# Substitutions in an antibody Fv against a CSD domain-containing protein

An arginine stands on a short helix of the target, a CSD domain-containing protein, with a phenylalanine beside it and lysine-bearing loops nearby. The binder addressing this surface is an antibody Fv. All structures and changes in binding described here come from computation, not experiment.

Target sequence: MARTEGTVKWFNDEKGYGFITPDDGSPDLFVHFRAINGSGFKALKEGQRVEFEIEGGTKGPQATNVTPI

Starting binder: VH: QVQLVQSGGGVVQPRRSLRLSCAASGFTFSDYDMHWVRQAPGKGLEWVAVIEYNGSKKYYADSVKGRFTVSRDNSKNTLYLQMNSLRAEDTSVYYCARTRGGRGYGPDSYDALETWGQGTLVTVSS VL: QPVLTQPPSASGSPGQRVTISCSGSSSNKGLLEMNWYQQLPGTAPKLLIYSNNKRPSGVPDRFSGSKSGTSASLAISGLQSEDEAVYYCAAANMSSDVWIVFGGGTKLTVL

A model of the two together, with the target as the first chain:
């Protein structure tokens, strides 16, 4: 729905997940590699800029529809 | 308590179609990604398809892409696999499976298949 | 094309420890944490190990897993006759639309 911008705090290529720090100051947000748009190897890098949506989950909110910007 | 009960298998001729069903109970079906995995007689496991919890994204193994369609009806707690243009090599026991964790992709739950249906045999007789 | 390779068979006597290997090739970049499934004769697979070394509730601690790089191992200590089954390794694939890659399976015989 609404798109948010943020910066990747860290991403672990062996586990396929990491955290994003949203620009609006809200808490760090979990991101799984399945939520990353694109083809091929889907990973993020520390400091990478991203646009995303926030979705609720069984373990709290997480980033979805994540696109590098 | 958590259950997946499958139906819809049988013997069919090549190039025909068959629809498999997988009825879920004991959990909130719409919170979970669902998978199909198959096993040819005497052979190993082969991943076939996944449909995400809300039905928005679907992915397929290359061997079935363009011929099989996975779908779900969250109001009926049912997962489906529509199999078109069947070939002899599609002969397998087909399993539906639910991921260990629900929506929101926790680190410990992703792509580990914890709950499995009993399996449905599909035989494509040439 | 990601591939996980397992020995086709393994064996041990009751009470012994056996290990089952699972290795990826160098072309398997993007394969993630290893899961293991047990398939008893005539039954559906059962999740035995997830996230390399974690056990679901109800799986005895005599089953353990480990992973180093693209190679993984399932260990079964205190082997029992009911452990006779086929064991599959599997990994999530982060590099293609093929979400899960299974190994070929290892048939464990309890002597």
């Amino acid at each position: 729905m609404a798109r948010t911008e943020g910066t990747v705090k860290w991403f672990n290529d062996e586990k396929g997940y990491g955290f994003i720090t949203p620009d609006d100051g809200s808490p760090d947000l979990f991101v799984h590699f399945r939520a990353i748009n694109g083809s091929g190897f889907k990973a993020l890098k520390e400091g990478q800029r991203v646009e995303f949506e926030i979705e609720g989950g069984t373990k709290g909110p997480q980033a979805t529809n994540v696109t590098p910007i | 308590q958590v259950q997946l009960v499958q139906s819809g298998g049988g013997v069919v001729q090549p190039r025909r179609s068959l629809r498999l069903s997988c009825a879920a109970s004991g959990f909130t079906f719409s919170d979970y990604d669902m998978h199909w995995v198959r096993q040819a007689p005497g052979k190993g496991l082969e991943w076939v398809a996944v449909i995400e919890y809300n039905g928005s994204k679907k992915y397929y193994a290359d061997s079935v892409k363009g011929r099989f369609t996975v779908s779900r009806d969250n109001s009926k707690n049912t997962l489906y696999l529509q199999m078109n243009s069947l070939r002899a090599e599609d002969t397998s026991v087909y399993y539906c499976a639910r991921t260990r964790g629900g929506r929101g992709y926790g680190p410990d739950s992703y792509d580990a298949l914890e709950t499995w249906g009993q399996g449905t045999l599909v035989t494509v007789s040439s | 094309q990601p591939v996980l390779t397992q020995p086709p068979s393994a064996s041990g006597s009751p009470g012994q420890r056996v290990t089952i290997s699972c290795s990826g090739s160098s072309s398997n970049k993007g394969l993630l944490e290893m899961n293991w499934y047990q398939q008893l004769p005539g039954t559906a697979p059962k999740l035995l190990i997830y996230s390399n070394n974690k056990r679901p509730s109800g799986v005895p601690d005599r089953f353990s897993g480990s992973k180093s790089g693209t190679s993984a191992s399932l260990a079964i200590s205190g082997l029992q006759s009911e452990d006779e089954a086929v064991y599959y390794c599997a990994a999530a694939n982060m590099s293609s639309d093929v979400w899960i890659v299974f190994g070929g399976g290892t048939k464990l015989t309890v002597l």

Binder residues carry the prefix HC (heavy chain) or LC (light chain), and unprefixed residues belong to the target. Numbering is sequential along each chain. Initially the arginine, R34, forms a salt bridge with HC D111 and packs against HC Y110 and LC W99. Each design is compared with the template, the best sequence up to that point.

## HC G to Y at position 102

For HC G to Y at position 102, the prediction is no appreciable difference in binding. This CDR-H3 glycine only grazes T58, whereas tyrosine packs against it. HC P107 loses F30 and LC L32 loses G16, which may offset the new contact. The template is unchanged.

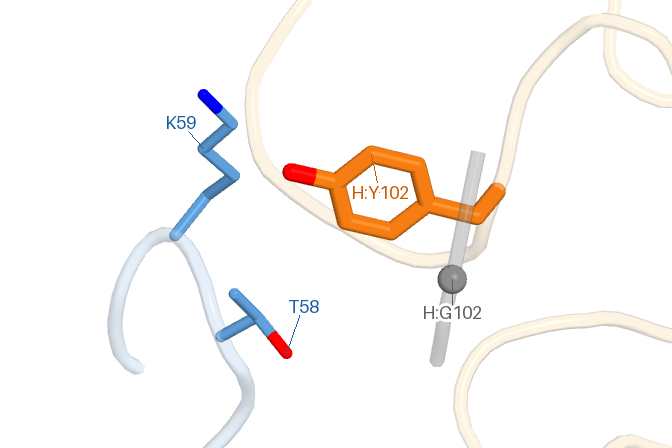
HC G to Y at position 102 near T58 and K59, with the old side chain gray, the new one orange and target residues blue. Only one of the repeated predictions is pictured each time, with dashes for its possible hydrogen bonds; the text follows the consensus of the predictions, so the two can differ.

## HC R to N at position 103

Changing HC R to N at position 103 leaves the modelled hold neither tighter nor looser. Arginine's backbone hydrogen bonds with T58 give way to asparagine packing on G57, while HC Y105 replaces HC P107 against F30. The arrangements appear roughly equivalent, and the template keeps arginine.

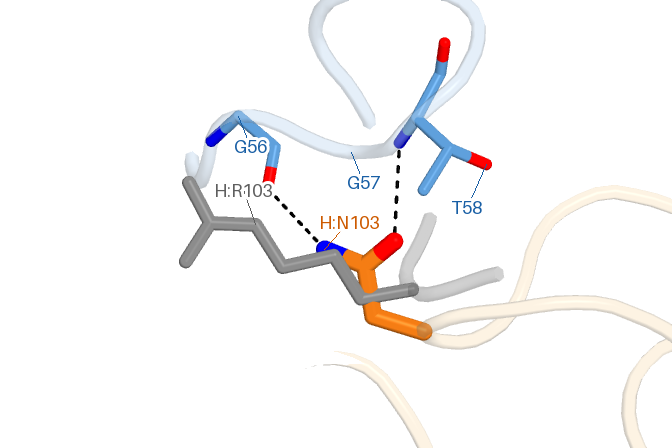
HC R to N at position 103 beside G56, G57 and T58.

## HC R to Y at position 103 and LC S to F at position 96

Together, HC R to Y at position 103 and LC S to F at position 96 reduce predicted binding. The arginine bonds to T58 and the CDR-L3 serine skims G40, but their replacements cannot be located reliably against the target. Either ring might be hard to accommodate, and neither is retained.

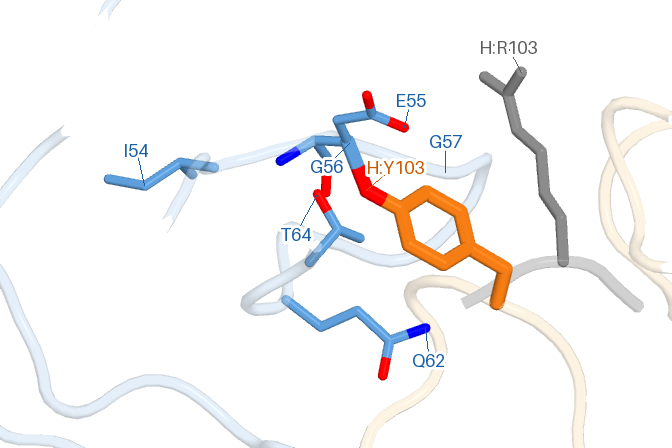
HC R to Y at position 103 with E55, G56, G57 and Q62.

## HC Y to H at position 105 and LC L to E at position 32

Substituting HC Y to H at position 105 and LC L to E at position 32 probably impairs binding. The tyrosine lightly touches F30 and Q62, and the CDR-L1 leucine packs on E14, K15, G16 and F33. The new binding geometry is uncertain. Glutamate near E14 could be repelled, though the histidine may also contribute. The template stands.

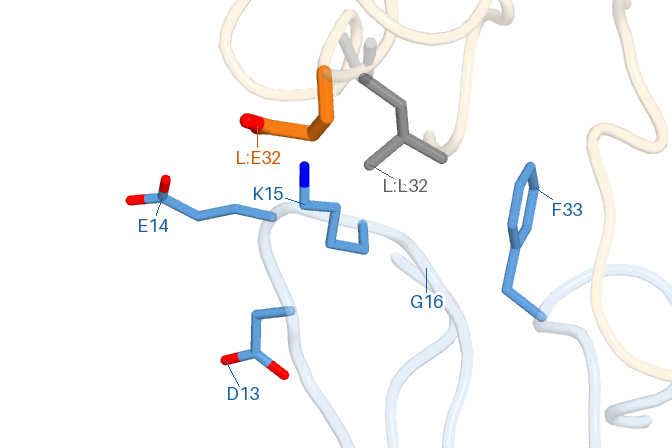
LC L to E at position 32 among D13, E14, K15, G16 and F33.

## LC G to L at position 30

The computed verdict on LC G to L at position 30 is essentially no change. Leucine, like glycine, scarcely reaches F41, so its added hydrophobic surface apparently goes unused. LC K29 gains packing on F41 while LC M94 loses G16. Glycine stays.

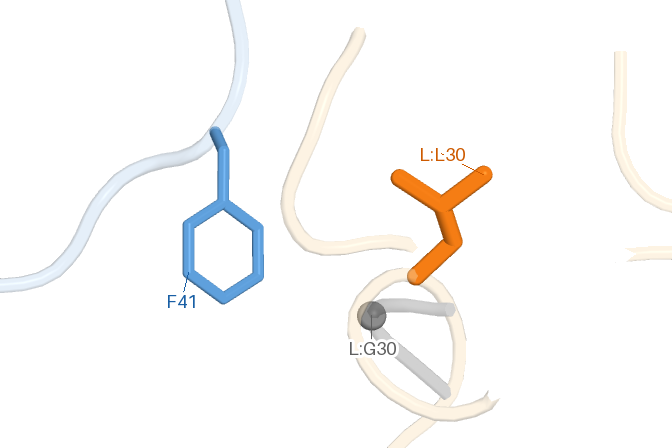
LC G to L at position 30 near F41.

## HC Y to E at position 105 and HC D to E at position 111

For HC Y to E at position 105 with HC D to E at position 111, the prediction is little difference. HC E105 trades slight contact with F30 and Q62 for a hydrogen bond to T58. HC E111 preserves the salt bridge with R34, suggesting that either acid can reach it. Neither enters the template.

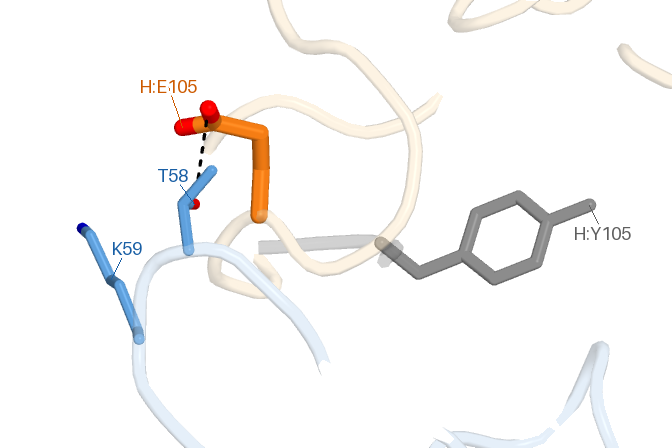
HC Y to E at position 105 near T58 and K59, with the old binder laid onto the new pose.

## LC N to D at position 93

Changing LC N to D at position 93 tightens the modelled hold. This CDR-L3 residue loses its backbone hydrogen bond to R34 and now only brushes F33 and R34, while LC V98 gains such a bond. HC Y105 takes over F30 from HC P107, the HC D111 salt bridge disappears, and LC M94 leaves A43. Negative charge near R34 may help, but these contacts do not clearly explain the gain. This design becomes the template.

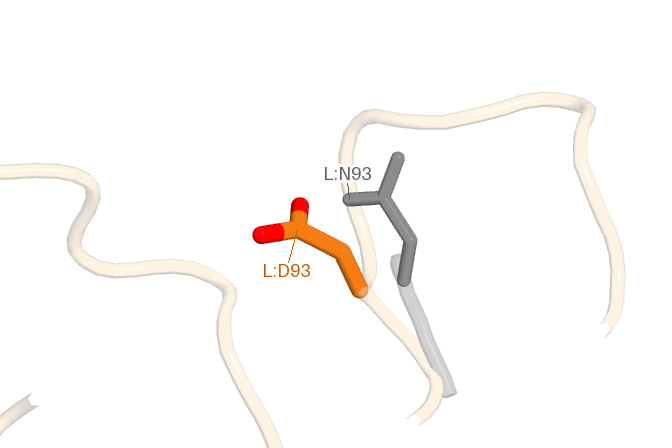
LC N to D at position 93, with no target residue close enough to be drawn.

## HC T to G at position 99 and HC S to D at position 109

In combination, HC T to G at position 99 and HC S to D at position 109 boost predicted binding. Neither original CDR-H3 residue has a steady target contact, nor does the new glycine. The aspartate, however, forms a salt bridge with K59 and a backbone hydrogen bond to H32.

The pose shifts: HC K57 bonds to N37, HC R100 bonds to K59 and HC R103 packs on E55, while HC Y105 releases F30 and HC Y110 releases H32 and Q62. The charge pair is a plausible cause, although glycine may help the loop rearrange. Both substitutions are carried forward.

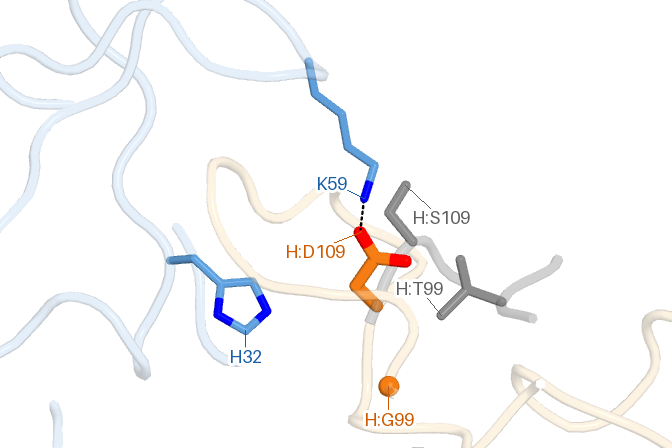
HC S to D at position 109 and HC T to G at position 99, with H32 and K59.

## HC Y to F at position 53 and LC S to H at position 95

Substituting HC Y to F at position 53 and LC S to H at position 95 probably impairs binding severely. Both CDR-H2 rings make only marginal contact with E55, and histidine packs on F41 as serine does. Elsewhere LC M94 gains F11, but HC D31 and HC R103 lose contacts with T58, and HC R100 its bond to K59. Loosening of that target loop may explain the loss, without identifying the responsible substitution. Both are dropped.

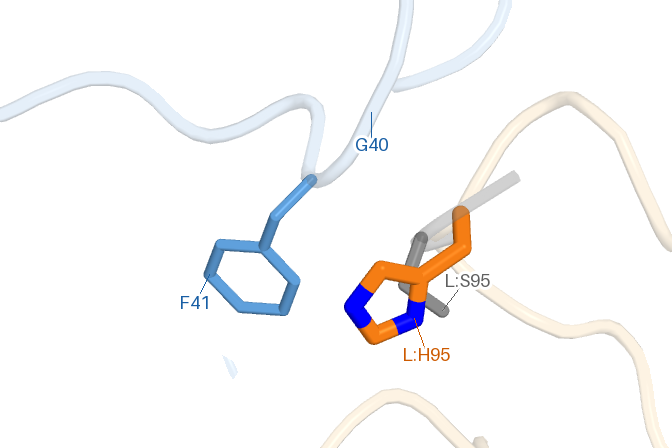
LC S to H at position 95 beside G40 and F41.

## LC S to G at position 95

The computed verdict on LC S to G at position 95 is a loss of binding. Serine packs against F41, whereas glycine only skims G40 and F41. Removing the side chain likely costs a close fit and may make CDR-L3 more flexible. Serine remains.

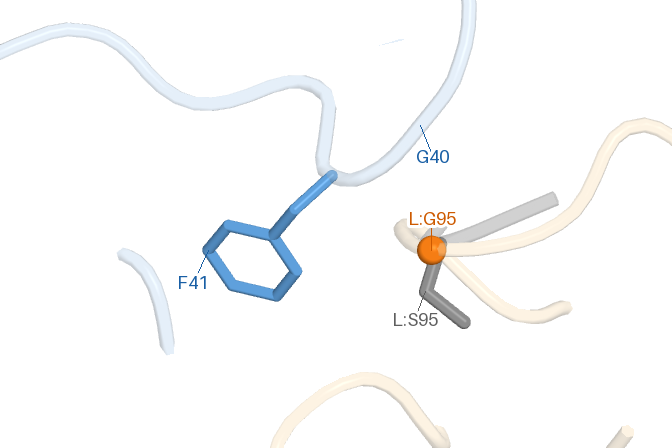
LC S to G at position 95 beside G40 and F41.

## LC A to E at position 92 and LC D to K at position 97

For LC A to E at position 92 with LC D to K at position 97, the prediction is much worse binding. Glutamate turns alanine's slight contacts into packing on F33 and a salt bridge with R34. Lysine loses aspartate's faint contact with K42, possibly through repulsion. HC R100 also loses its bond to K59, and HC R103 its packing and salt bridge with E55. The new charge pair apparently cannot compensate, and the template stands.

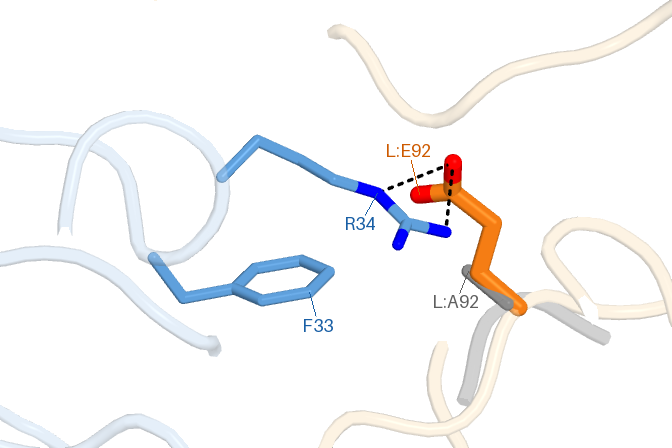
LC A to E at position 92 beside F33 and R34.

## LC M to I at position 34

Changing LC M to I at position 34 gives a tighter modelled hold. Neither CDR-L1 residue steadily touches the target, so contacts offer no explanation. The branched side chain might support the loop from within. Isoleucine joins the template.

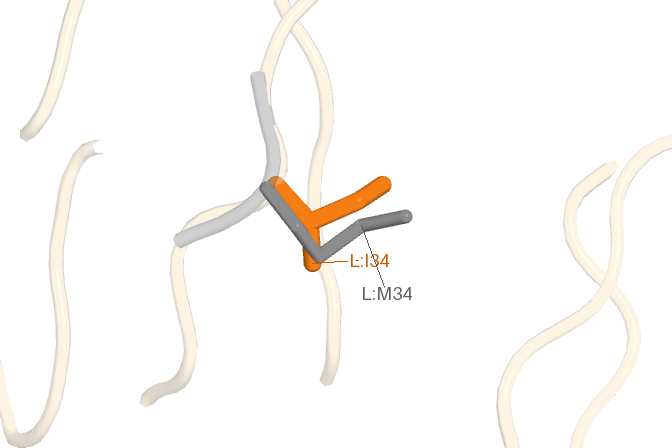
LC M to I at position 34, with no target residue near enough to be shown.

## HC D to H at position 109

On its own, HC D to H at position 109 sharply reduces predicted binding. Histidine barely reaches H32 and loses both the backbone hydrogen bond there and the salt bridge with K59. Although LC M94 gains G16, HC D31 loses T58, HC K57 loses N65 and HC R100 loses its bond to K59. The small acid appears to anchor the surrounding interface, and it is kept.

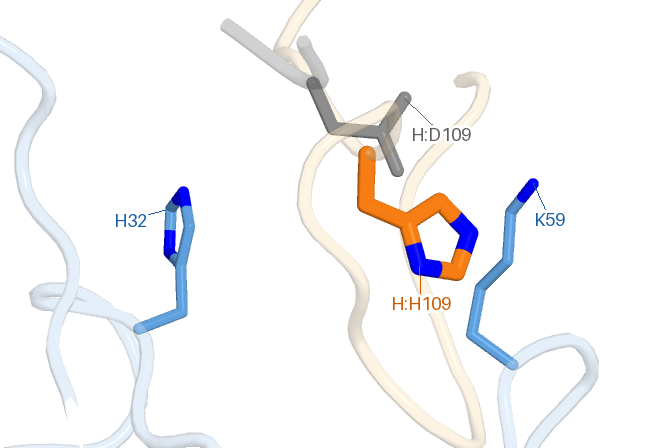
HC D to H at position 109 with H32 and K59.

## HC D to N at position 109 and LC E to P at position 33

Substituting HC D to N at position 109 and LC E to P at position 33 probably weakens binding. Asparagine keeps the backbone bond to H32 but cannot form the K59 salt bridge. Proline gives up glutamate's salt bridge with K15 and merely grazes E14. HC R100 also loses its bond to K59, and HC Y110 its packing on F33. Either missing charge could matter, and the template retains both acids.

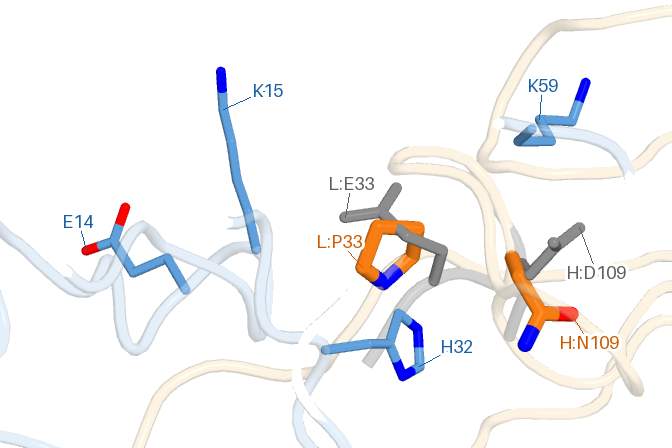
HC D to N at position 109 and LC E to P at position 33, with E14, K15, H32 and K59.

## HC G to M at position 104 and LC S to D at position 95

The computed verdict on HC G to M at position 104 with LC S to D at position 95 is a loss. Where glycine hardly touches the target, methionine packs on E55, G56, G57, K59 and Q62. Aspartate keeps serine's packing on F41 and adds a bond to its backbone. However, HC D31 loses T58, HC K57 loses N65 and HC R103 loses G57, so the added bulk may displace useful contacts. Neither substitution is adopted.

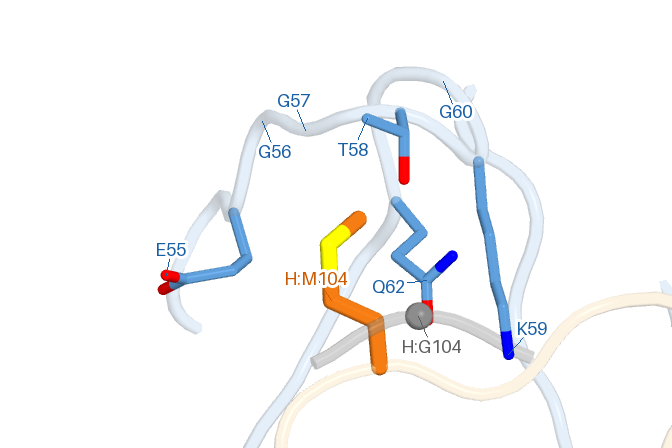
HC G to M at position 104 against E55 through G60 and Q62.

## LC L to F at position 32 and LC M to Q at position 94

For LC L to F at position 32 with LC M to Q at position 94, the prediction is better binding. Phenylalanine loses leucine's packing on F33 and makes no steady contact. Glutamine preserves methionine's packing on F33 and F41 and its backbone pairing with K42, while adding packing on K42 and a hydrogen bond to that residue's backbone. A long side chain with a polar tip seems to suit this site, though its contribution is not isolated. HC R100 approaches the like-charged K59 and HC R103 loses a bond to G56, yet the pair forms the new template.

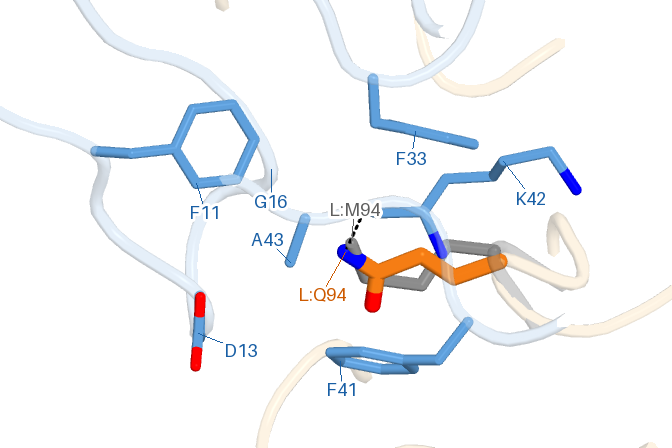
LC M to Q at position 94 with F33, F41, K42 and A43.

## HC G to D at position 104 and HC Y to M at position 110

Changing HC G to D at position 104 and HC Y to M at position 110 greatly loosens the modelled hold. Unlike glycine, aspartate packs on G57, K59 and Q62 and bonds to the backbone of T58 and K59. Methionine, however, lacks tyrosine's hydrogen bond to the K15 backbone and its packing on K15 and F33. HC D31 also loses T58, and HC Y53 its bond to E55. Crowding at one position or the missing ring at the other could be responsible. Both are discarded.

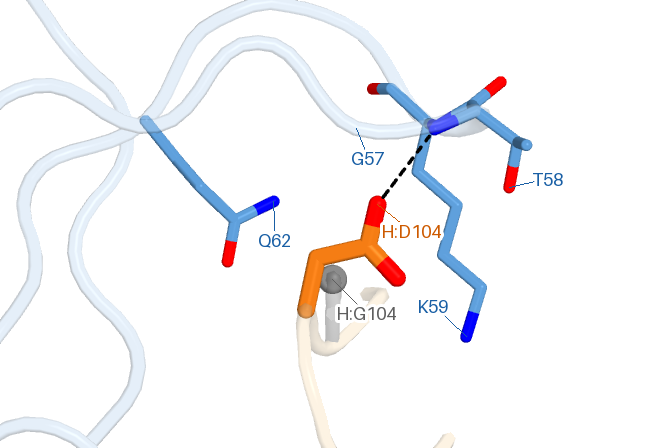
HC G to D at position 104 with G57, T58, K59 and Q62.

## HC Y to T at position 105

Alone, HC Y to T at position 105 greatly reduces predicted binding. In this template, tyrosine packs on H32 and R34 and makes a backbone hydrogen bond to Q62, while threonine only brushes F30 and Q62. HC D31 and HC R103 lose their T58 contacts, despite new packing by HC D109, HC Y110 and LC F32. Glutamate was tolerated here in an earlier paired substitution, so the ring probably matters more since the pose shifted. Tyrosine stays.

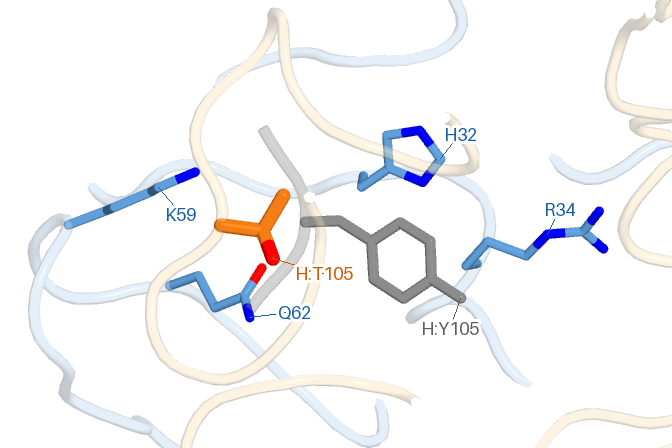
HC Y to T at position 105 with H32, R34, K59 and Q62.

## The resulting binder

The best design overall combines HC G99 and HC D109 with LC F32, LC I34, LC D93 and LC Q94. Its predicted binding is far better than that of the starting Fv, and its interface is modelled with confidence.

Final binder: VH: QVQLVQSGGGVVQPRRSLRLSCAASGFTFSDYDMHWVRQAPGKGLEWVAVIEYNGSKKYYADSVKGRFTVSRDNSKNTLYLQMNSLRAEDTSVYYCARGRGGRGYGPDDYDALETWGQGTLVTVSS VL: QPVLTQPPSASGSPGQRVTISCSGSSSNKGLFEINWYQQLPGTAPKLLIYSNNKRPSGVPDRFSGSKSGTSASLAISGLQSEDEAVYYCAAADQSSDVWIVFGGGTKLTVL

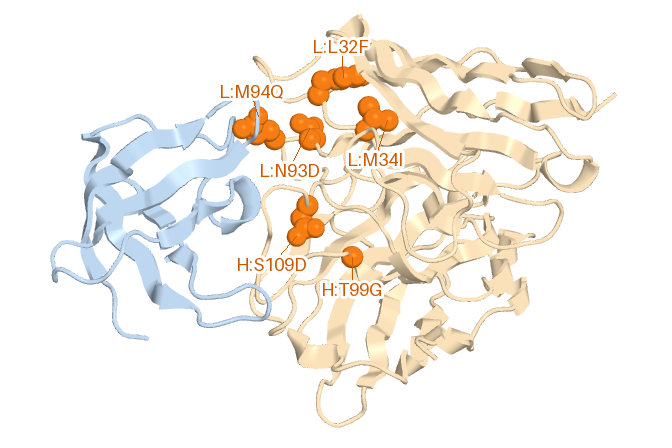
The final complex, with the target pale blue, the binder pale orange and side chains that differ from the start as orange spheres.

## What the target asks of a binder

The predictions favor aromatic and acidic residues around H32, F33 and R34. HC Y105 and LC W99 pack on R34, HC D111 pairs with its charge, and LC D93 makes a backbone bond to it. HC Y110 and LC L31 cover K15 and F33.

At K59, they favor a small acid at HC position 109, supported by the contacts of HC R103 with E55 and T58, and of HC D31 with T58. Around F41 and K42, they favor serine at LC position 95 and a long, polar-tipped residue at LC position 94, the latter tested only alongside LC F32. Isoleucine is preferred at LC position 34, outside the interface.

The changes to avoid are removing the acid at HC position 109, shortening HC Y105 to threonine in the final pose, and stripping LC S95 of its side chain. Replacing HC G104 is also suspect, although the evidence comes only from paired substitutions. New local contacts are an unreliable guide: several designs gain them yet are predicted to bind less well, often while losing contact with the T58 and K59 loop.